A minibinder against a phage ABA sandwich protein

A tryptophan sits on a helix beside a stretch of beta sheet, offering its broad ring to anything that docks there. It marks one end of our site on the target, a phage ABA sandwich domain-containing protein from Gammaproteobacteria. All the structures and binding outcomes you will meet here are computed, not measured.

Here is the target: MSEDEMLELAAKAMHNLRNPNFCNYTVVDKEVGVCLELGSRRGAITSYWNPLVNDGDALLLAVKLRMSVTVFDNAVGIGIKGDFGYREYDITPDPHAATRWAITHAAAEIGKAMP

And here is the starting minibinder, 94 residues long: MEEVKREAREVAELVSRGEYPDPRARLAPGTSVDLGNMRVHRHEDRLFVSWPVYKDGAEHPVQSVNILFQEDPRERSGWRFLGARLAPRYRRPQ

Structure prediction before any mutation:
């Protein structure tokens, strides 16, 4: 799963659950992130959302999807809904980026499972 | 909790020796469980106790052994064993 695909699936998971104010979203790329259109028509406000690079965007994602996040010395553990919804991620070289990546990847797995 | 950790470790030891009966927790040849590195994670009414799995010579784990419990007040420990699985270990590509 590419990081562009991860962002697309993570946005799918978040958009369908708790964000009725977004009219559209478009993945630009892994560096810029997802372009969000707030509002409905002419004069819509454009903002960017990238949980891979922005701590607040990642936290919002984890909260919206009700994730459990545990930062161990050598892993990030992510719990999501499901019988075997626990997964672990490498924490190196940068625990901050690794945690954002883990949250985004787990969200992408949720989005992938959506119809 | 110490009781659940002990039960989970016993299952992980069976997996490590190839003696756990479920093939979804069967180690591939050339892999081993690092039984010295237990991690405990709770999500809602589920408890996961896990250990990393290394391929011979690898710097990073390739899998984890996850032992799953369901919260159950009828159990003496409060947790009912559900099973064991190997799960992938994820790493951001370079």
């Amino acid at each position: 799963m590419s990081e562009d695909e991860m962002l697309e699936l993570a946005a799918k998971a978040m958009h369908n659950l708790r964000n009725p104010n977004f009219c559209n979203y478009t993945v630009v790329d892994k560096e810029v992130g997802v372009c969000l259109e707030l509002g409905s028509r002419r004069g819509a406000i454009t903002s960017y959302w990238n949980p891979l690079v922005n701590d607040g965007d990642a936290l919002l994602l984890a909260v919206k999807l009700r994730m459990s996040v545990t930062v161990f010395d050598n892993a990030v553990g992510i719990g999501i809904k499901g019988d075997f919804g626990y997964r672990e991620y490498d924490i190196t070289p940068d625990p901050h980026a690794a945690t954002r990546w883990a949250i985004t990847h787990a969200a992408a797995e949720i989005g992938k499972a959506m119809p | 909790m110490e009781e659940v950790k002990r039960e989970a470790r016993e299952v992980a030891e069976l997996v490590s020796r190839g003696e756990y009966p479920d093939p979804r927790a069967r180690l591939a040849p050339g892999t081993s469980v690092d039984l010295g590195n237990m991690r405990v994670h709770r999500h809602e009414d589920r408890l996961f106790v896990s250990w990393p799995v290394y391929k011979d010579g690898a710097e990073h784990p390739v899998q984890s052994v996850n032992i799953l419990f369901q919260e159950d007040p009828r159990e003496r420990s409060g947790w009912r064993f559900l099973g064991a699985r190997l799960a992938p270990r994820y790493r951001r590509p370079q």

The binder lays its strands against the target's sheet, around Ser68, Tyr86 and Glu88, and its tail runs past the target's Asp90 to that tryptophan, Trp101. Each mutant is made from, and compared with, the best design so far, which we call the parent. Substitutions are always in the binder.

Given p.Arg46Lys, the mutant is expected to match the parent in binding the target. On the binder's third strand, arginine forms a salt bridge with the target's Asp83. Lysine keeps the bridge and also rests against that residue, so either positive side chain seems to serve. Nearby, the binder's Ser50 loses its hydrogen bond to the target's Glu88. The parent stays.

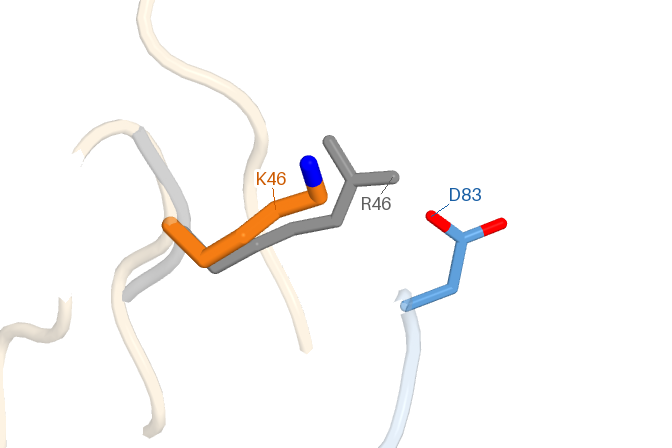
The p.Arg46Lys substitution beside the target's Asp83, with the old side chain in gray, the new one in orange and target residues in blue. Each close-up shows one of several predicted models, with close polar atoms joined by dashes; the text counts only contacts that most of the models share.

Here's what p.Arg89Lys and p.Arg92Phe do to this binder: they sharply lower its predicted affinity. Both lie in the tail. Lysine at 89 keeps the salt bridge to the target's Asp90, but loses the one to Glu88 and a hydrogen bond to the Asn74 backbone. Phenylalanine at 92 still touches the target's Trp101 and finds more nonpolar neighbors, but gives up a salt bridge to Glu3. The lost polar contacts may be the cost, though we cannot divide the blame.

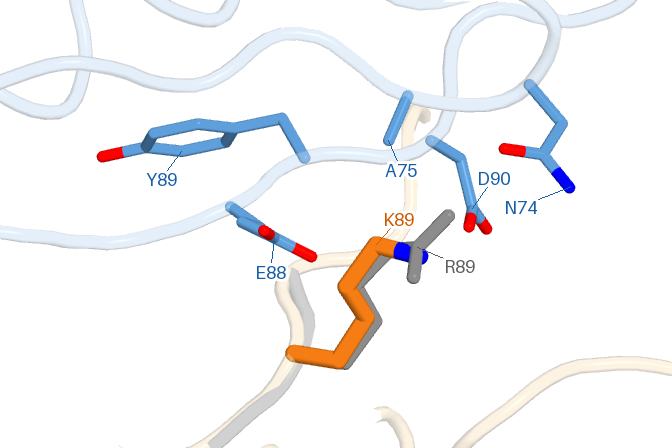
The p.Arg89Lys substitution with the target's Asn74, Glu88, Tyr89 and Asp90.

Modelled binding under p.Phe48Arg and p.Tyr90Ile is badly impaired. On the third strand, the binder's Phe48 lies against the target's Phe84 and Tyr86, whereas arginine reaches only Tyr86. In the tail, isoleucine keeps the tyrosine's packing partners and adds the target's Trp101, but the backbone hydrogen bond to Asp90 disappears. Losing either ring could be responsible.

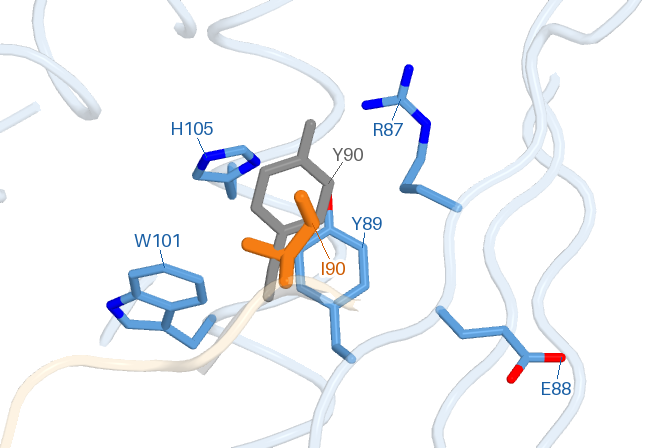
The p.Tyr90Ile substitution among the target's Arg87, Glu88, Tyr89, Trp101 and His105.

Carrying p.Arg85Pro, the design is predicted to be a weaker binder than the parent. The binder's Arg85, on the fifth strand, leans on the target's Phe84, and proline makes no lasting contact. The binder's Phe48 and Leu68 also come away from that ring, and its Asn66 releases the target's Tyr86 backbone. Proline has no amide hydrogen and fits strands poorly, so it probably distorts this corner.

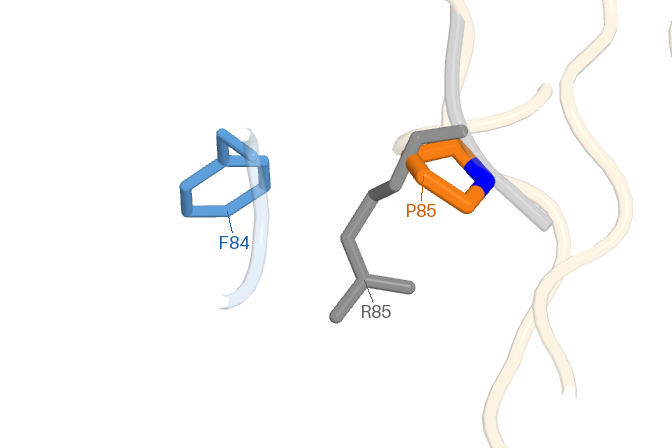
The p.Arg85Pro substitution next to the target's Phe84.

For p.Arg39Val, the computed verdict is much worse binding. From the second strand, the binder's Arg39 lies on the target's Phe72 and forms a salt bridge with Glu88. Valine keeps only the Phe72 contact, and the binder's Ser50 lets go of Glu88 as well. A short, greasy side chain appears to leave this partly polar patch without a partner.

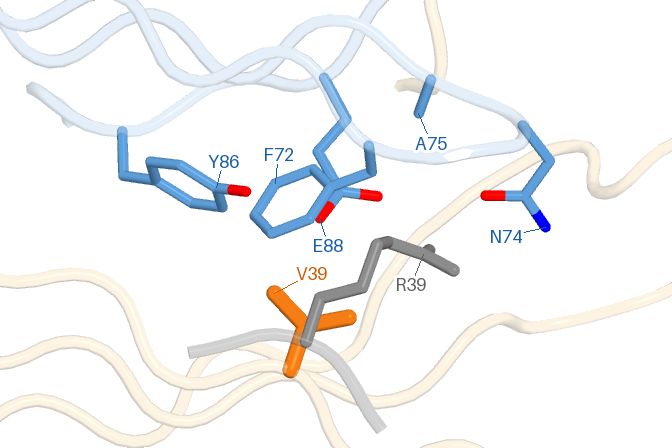
The p.Arg39Val substitution near the target's Phe72, Asn74 and Glu88.

Given p.Arg39Val together with p.Arg42Gln, we expect binding to fall far short of the parent's. Valine again misses the target's Glu88, while position 42, on the same strand, only grazes the target's Ser68 before and after. The valine alone is enough to account for a large loss, and glutamine offers no rescue.

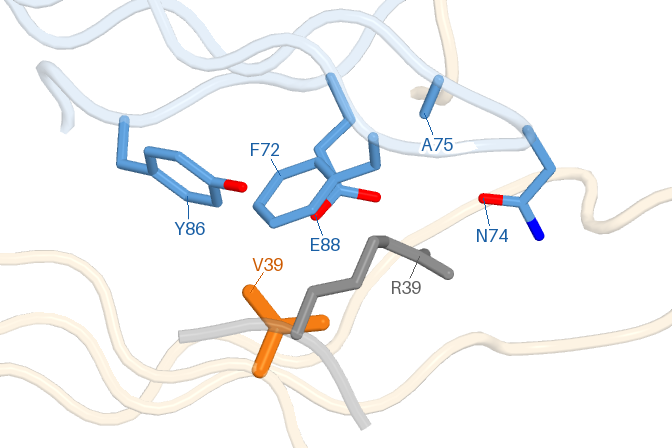
The p.Arg39Val substitution of this double mutant, with the target's Phe72, Asn74 and Glu88.

What do p.Phe48Asn and p.Ser50Tyr do? They greatly reduce predicted affinity. Asparagine at 48 loses the target's Phe84. Tyrosine at 50, on the same strand, packs against and hydrogen bonds with the target's Tyr86 and Glu88, where serine only bonds to Glu88. But the binder's His41 loses its bond to the target's Thr70, and its Arg39 no longer packs against Glu88. The new ring may crowd its neighbors, or the missing one may matter more.

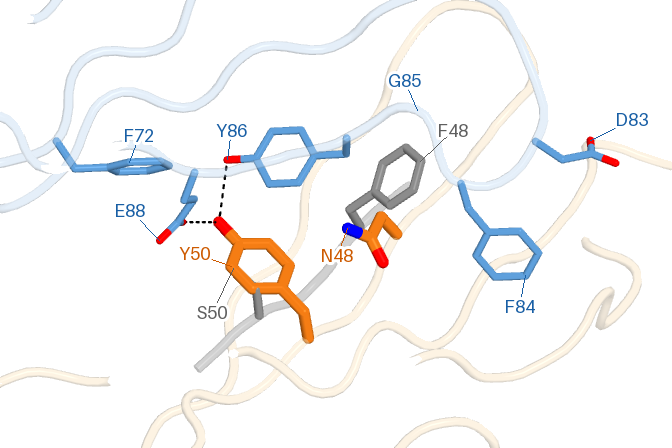
The p.Ser50Tyr and p.Phe48Asn substitutions with the target's Phe84, Tyr86 and Glu88.

Under p.Arg46Lys and p.Ser50Ala, modelled binding is improved. Lysine again lies against the target's Asp83 and keeps the salt bridge. Alanine cannot make serine's hydrogen bond and merely brushes the target's Tyr86 and Glu88. Meanwhile the binder's His41 gains a bond to the target's Ser68, and its Phe48 reaches Asp83. Since lysine alone is neutral, the gain points to alanine or to the pairing, perhaps by letting the neighbors settle. This mutant becomes the parent.

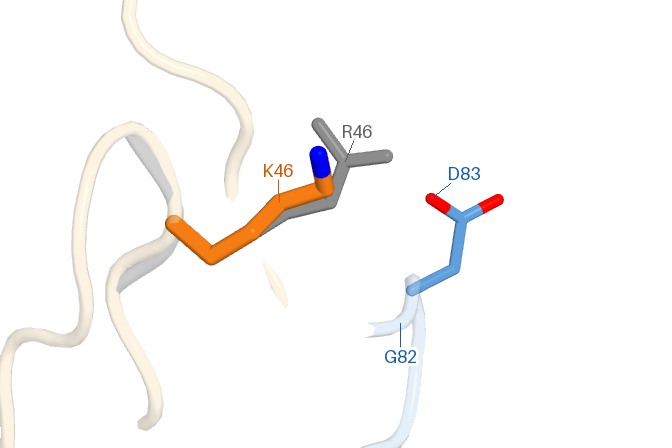
The p.Arg46Lys substitution by the target's Gly82 and Asp83.

Carrying p.Lys46Arg and p.Phe48Tyr, the mutant probably binds no differently from its new parent. Arginine retains the salt bridge to the target's Asp83, although packing on that residue falls away. Tyrosine keeps a ring against the target's Phe84 and Tyr86 and adds a hydrogen bond to the Gly85 backbone. Either aromatic seems acceptable, and we keep the parent.

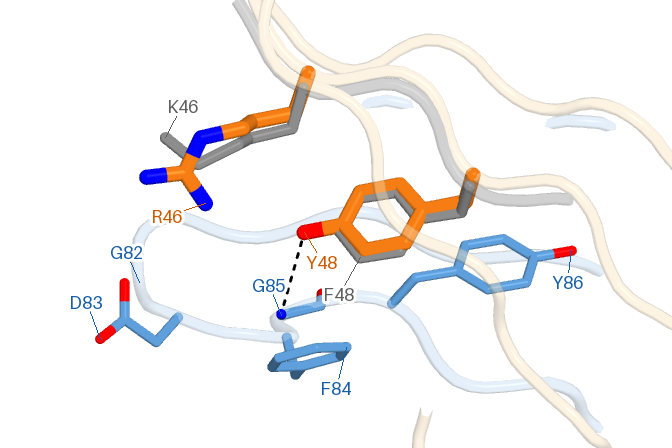
The p.Phe48Tyr and p.Lys46Arg substitutions with the target's Asp83, Phe84, Gly85 and Tyr86.

The verdict on p.Arg39Lys with p.Arg85Leu is that predicted binding holds steady. Lysine at 39 gives up the target's Glu88, but stays on Phe72, touches Ala75 and hydrogen bonds to Asn74. Leucine at 85 takes over the contact with the target's Phe84. Set beside valine, this suggests that position 39 needs a polar partner, though not necessarily a salt bridge. Neither substitution is kept.

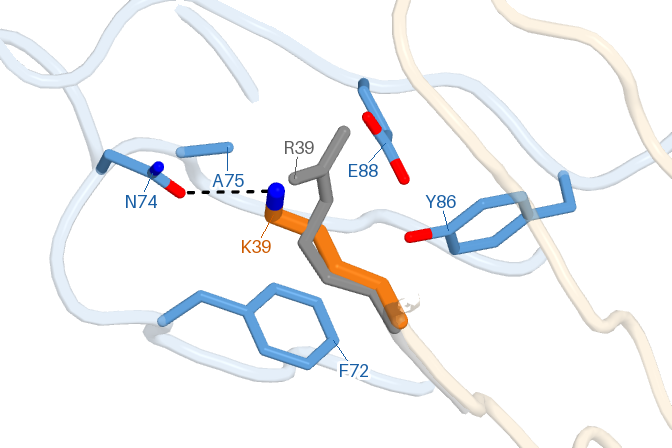
The p.Arg39Lys substitution with the target's Phe72, Asn74, Ala75 and Glu88.

Given p.Phe48Leu and p.Arg91Gln, the mutant is expected to bind far less well than the parent. Leucine still touches the target's Phe84 and Tyr86 but loses Asp83. In the tail, glutamine reduces a salt bridge with the target's Asp90 to a neutral hydrogen bond, and the binder's His43 rearranges its contacts too. Once more a large loss accompanies removal of the ring at 48, but once more a second substitution could be the cause.

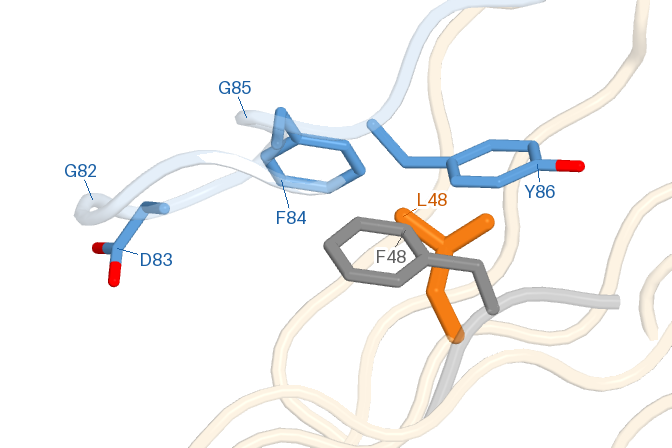
The p.Phe48Leu substitution with the target's Asp83, Phe84 and Tyr86.

Here's what p.Arg85Ile does: it leaves computed affinity about where it is. Isoleucine lies against the target's Phe84 just as arginine does, although the binder's Phe48 slips off that ring. The contact apparently depends on the carbon chain more than the charge. The parent stands.

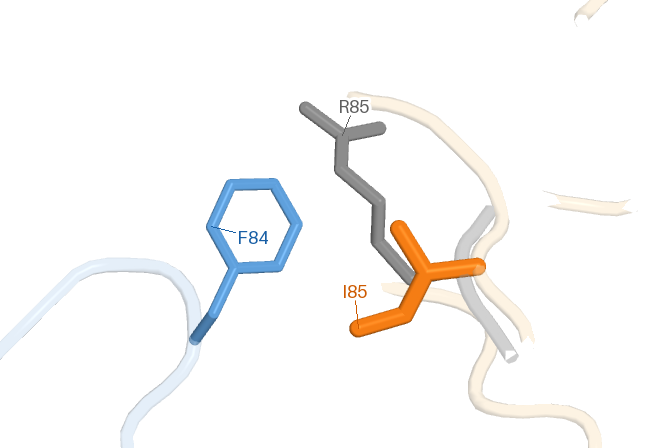
The p.Arg85Ile substitution against the target's Phe84.

Predicted binding under p.Arg39Asn and p.Ala50Ser is preserved. Asparagine stays on the target's Phe72 and replaces the salt bridge with hydrogen bonds to Asn74 and Glu88, while serine recovers its own bond to Glu88. So a short side chain can apparently work at 39 if it is polar, and alanine at 50 is not essential in this setting. We stay with the parent.

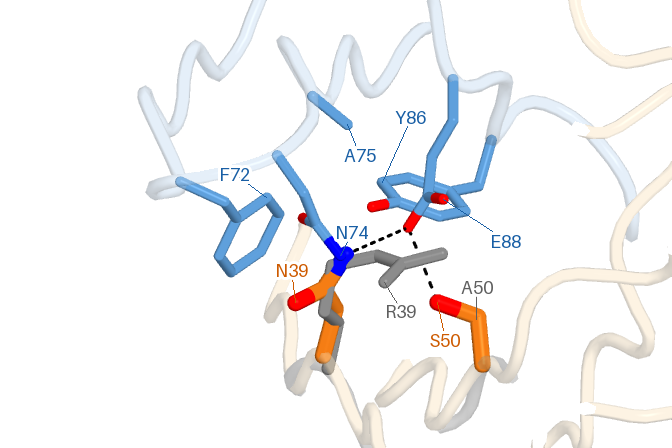
The p.Arg39Asn and p.Ala50Ser substitutions with the target's Phe72, Asn74, Tyr86 and Glu88.

Carrying p.His60Gln, the mutant is predicted to bind about as well as the parent. This loop position only skims the target's Asp90 and Thr92 with either side chain, so there is presumably little to gain or lose. It is not carried forward.

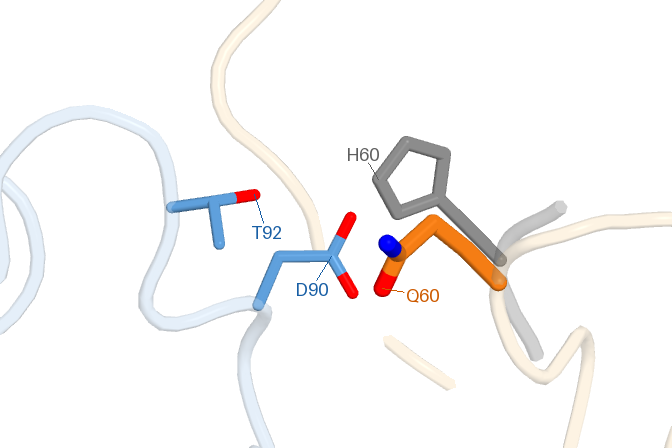
The p.His60Gln substitution near the target's Asp90 and Thr92.

For p.Arg85Lys, the modelled verdict is no real change. Lysine covers the target's Phe84 as arginine does, and the surrounding contacts hold. Of the side chains tried here, only proline abandons that contact. The parent remains.

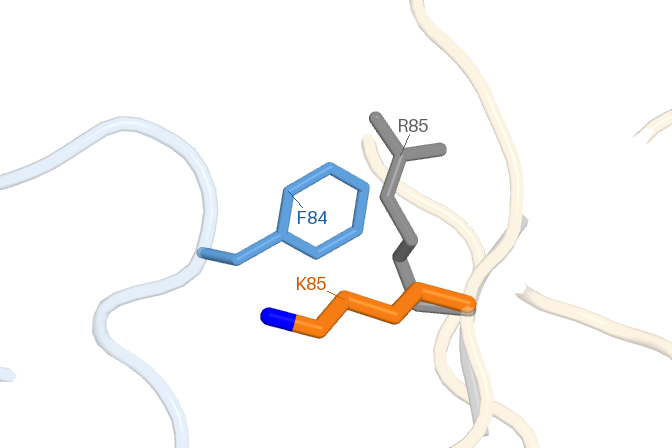
The p.Arg85Lys substitution beside the target's Phe84.

Given p.Arg89Phe, the mutant is expected to surpass the parent in binding. The arginine has salt bridges to the target's Glu88 and Asp90 and a hydrogen bond to the Asn74 backbone. Phenylalanine surrenders them all and lies across the target's Ala75, Glu88, Tyr89 and Asp90, while the binder's Arg39 picks up a bond to Asn74. Exposed salt bridges compete with water, so covering this surface with a ring may be worth more. That also weakens lost charge pairing at 89 as an explanation for the earlier lysine mutant. This becomes the parent.

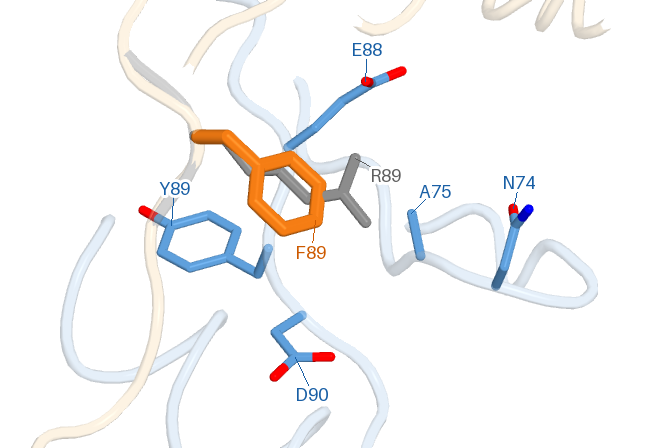
The p.Arg89Phe substitution with the target's Asn74, Ala75, Glu88, Tyr89 and Asp90.

And what does p.Asn37Ser do? It leaves predicted affinity essentially unchanged. The loop asparagine hardly touches the target's Asn74, and serine has no persistent contact at all. The binder's Arg39 loses its bond to Asn74 at little apparent cost, so that bond is unlikely to explain the phenylalanine's benefit. The parent is retained.

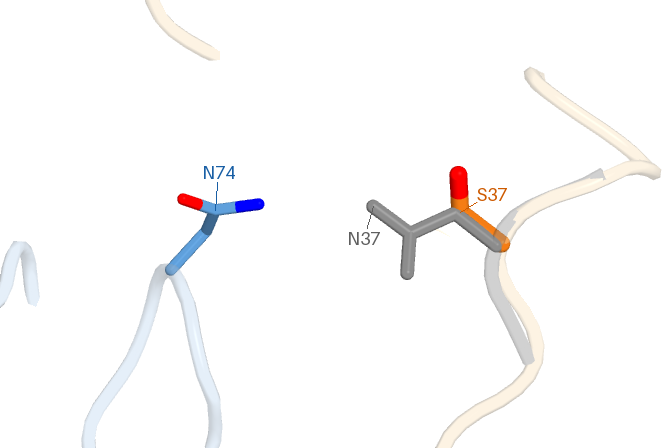
The p.Asn37Ser substitution near the target's Asn74.

The best design overall carries p.Arg46Lys, p.Ser50Ala and p.Arg89Phe, and is predicted, with a confidently modelled interface, to bind better than the start. Here is its sequence: MEEVKREAREVAELVSRGEYPDPRARLAPGTSVDLGNMRVHRHEDKLFVAWPVYKDGAEHPVQSVNILFQEDPRERSGWRFLGARLAPFYRRPQ

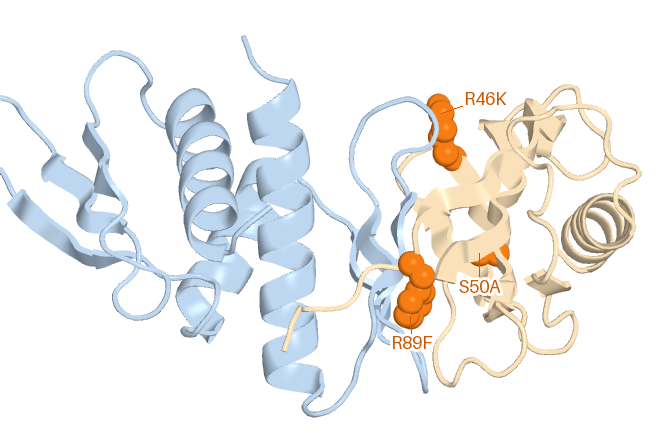
The final complex, with the target in pale blue, the binder in pale orange and the side chains that differ from the start as orange spheres.

So what does this target want? The predictions favor phenylalanine at binder position 89, over the target's Ala75 and Tyr89, and a side chain at 39 that can both rest on the target's Phe72 and make a polar contact with Glu88 or Asn74. They favor a small residue at 50, lysine or arginine at 46 facing the target's Asp83, and a chain at 85, charged or not, that covers the target's Phe84. An aromatic ring at 48, against the target's Phe84 and Tyr86, also looks preferable, though it is never changed alone.

The binder's His41 and His43 hold the sheet around the target's Ser68 but go untested. Its Tyr90, Arg91 and Arg92 fasten the tail along the target's Asp90, Trp101 and Glu3, and are worth keeping, since each paired mutant that changes one is predicted to bind far worse. The clearest things to avoid, by these predictions, are valine at 39 and proline at 85.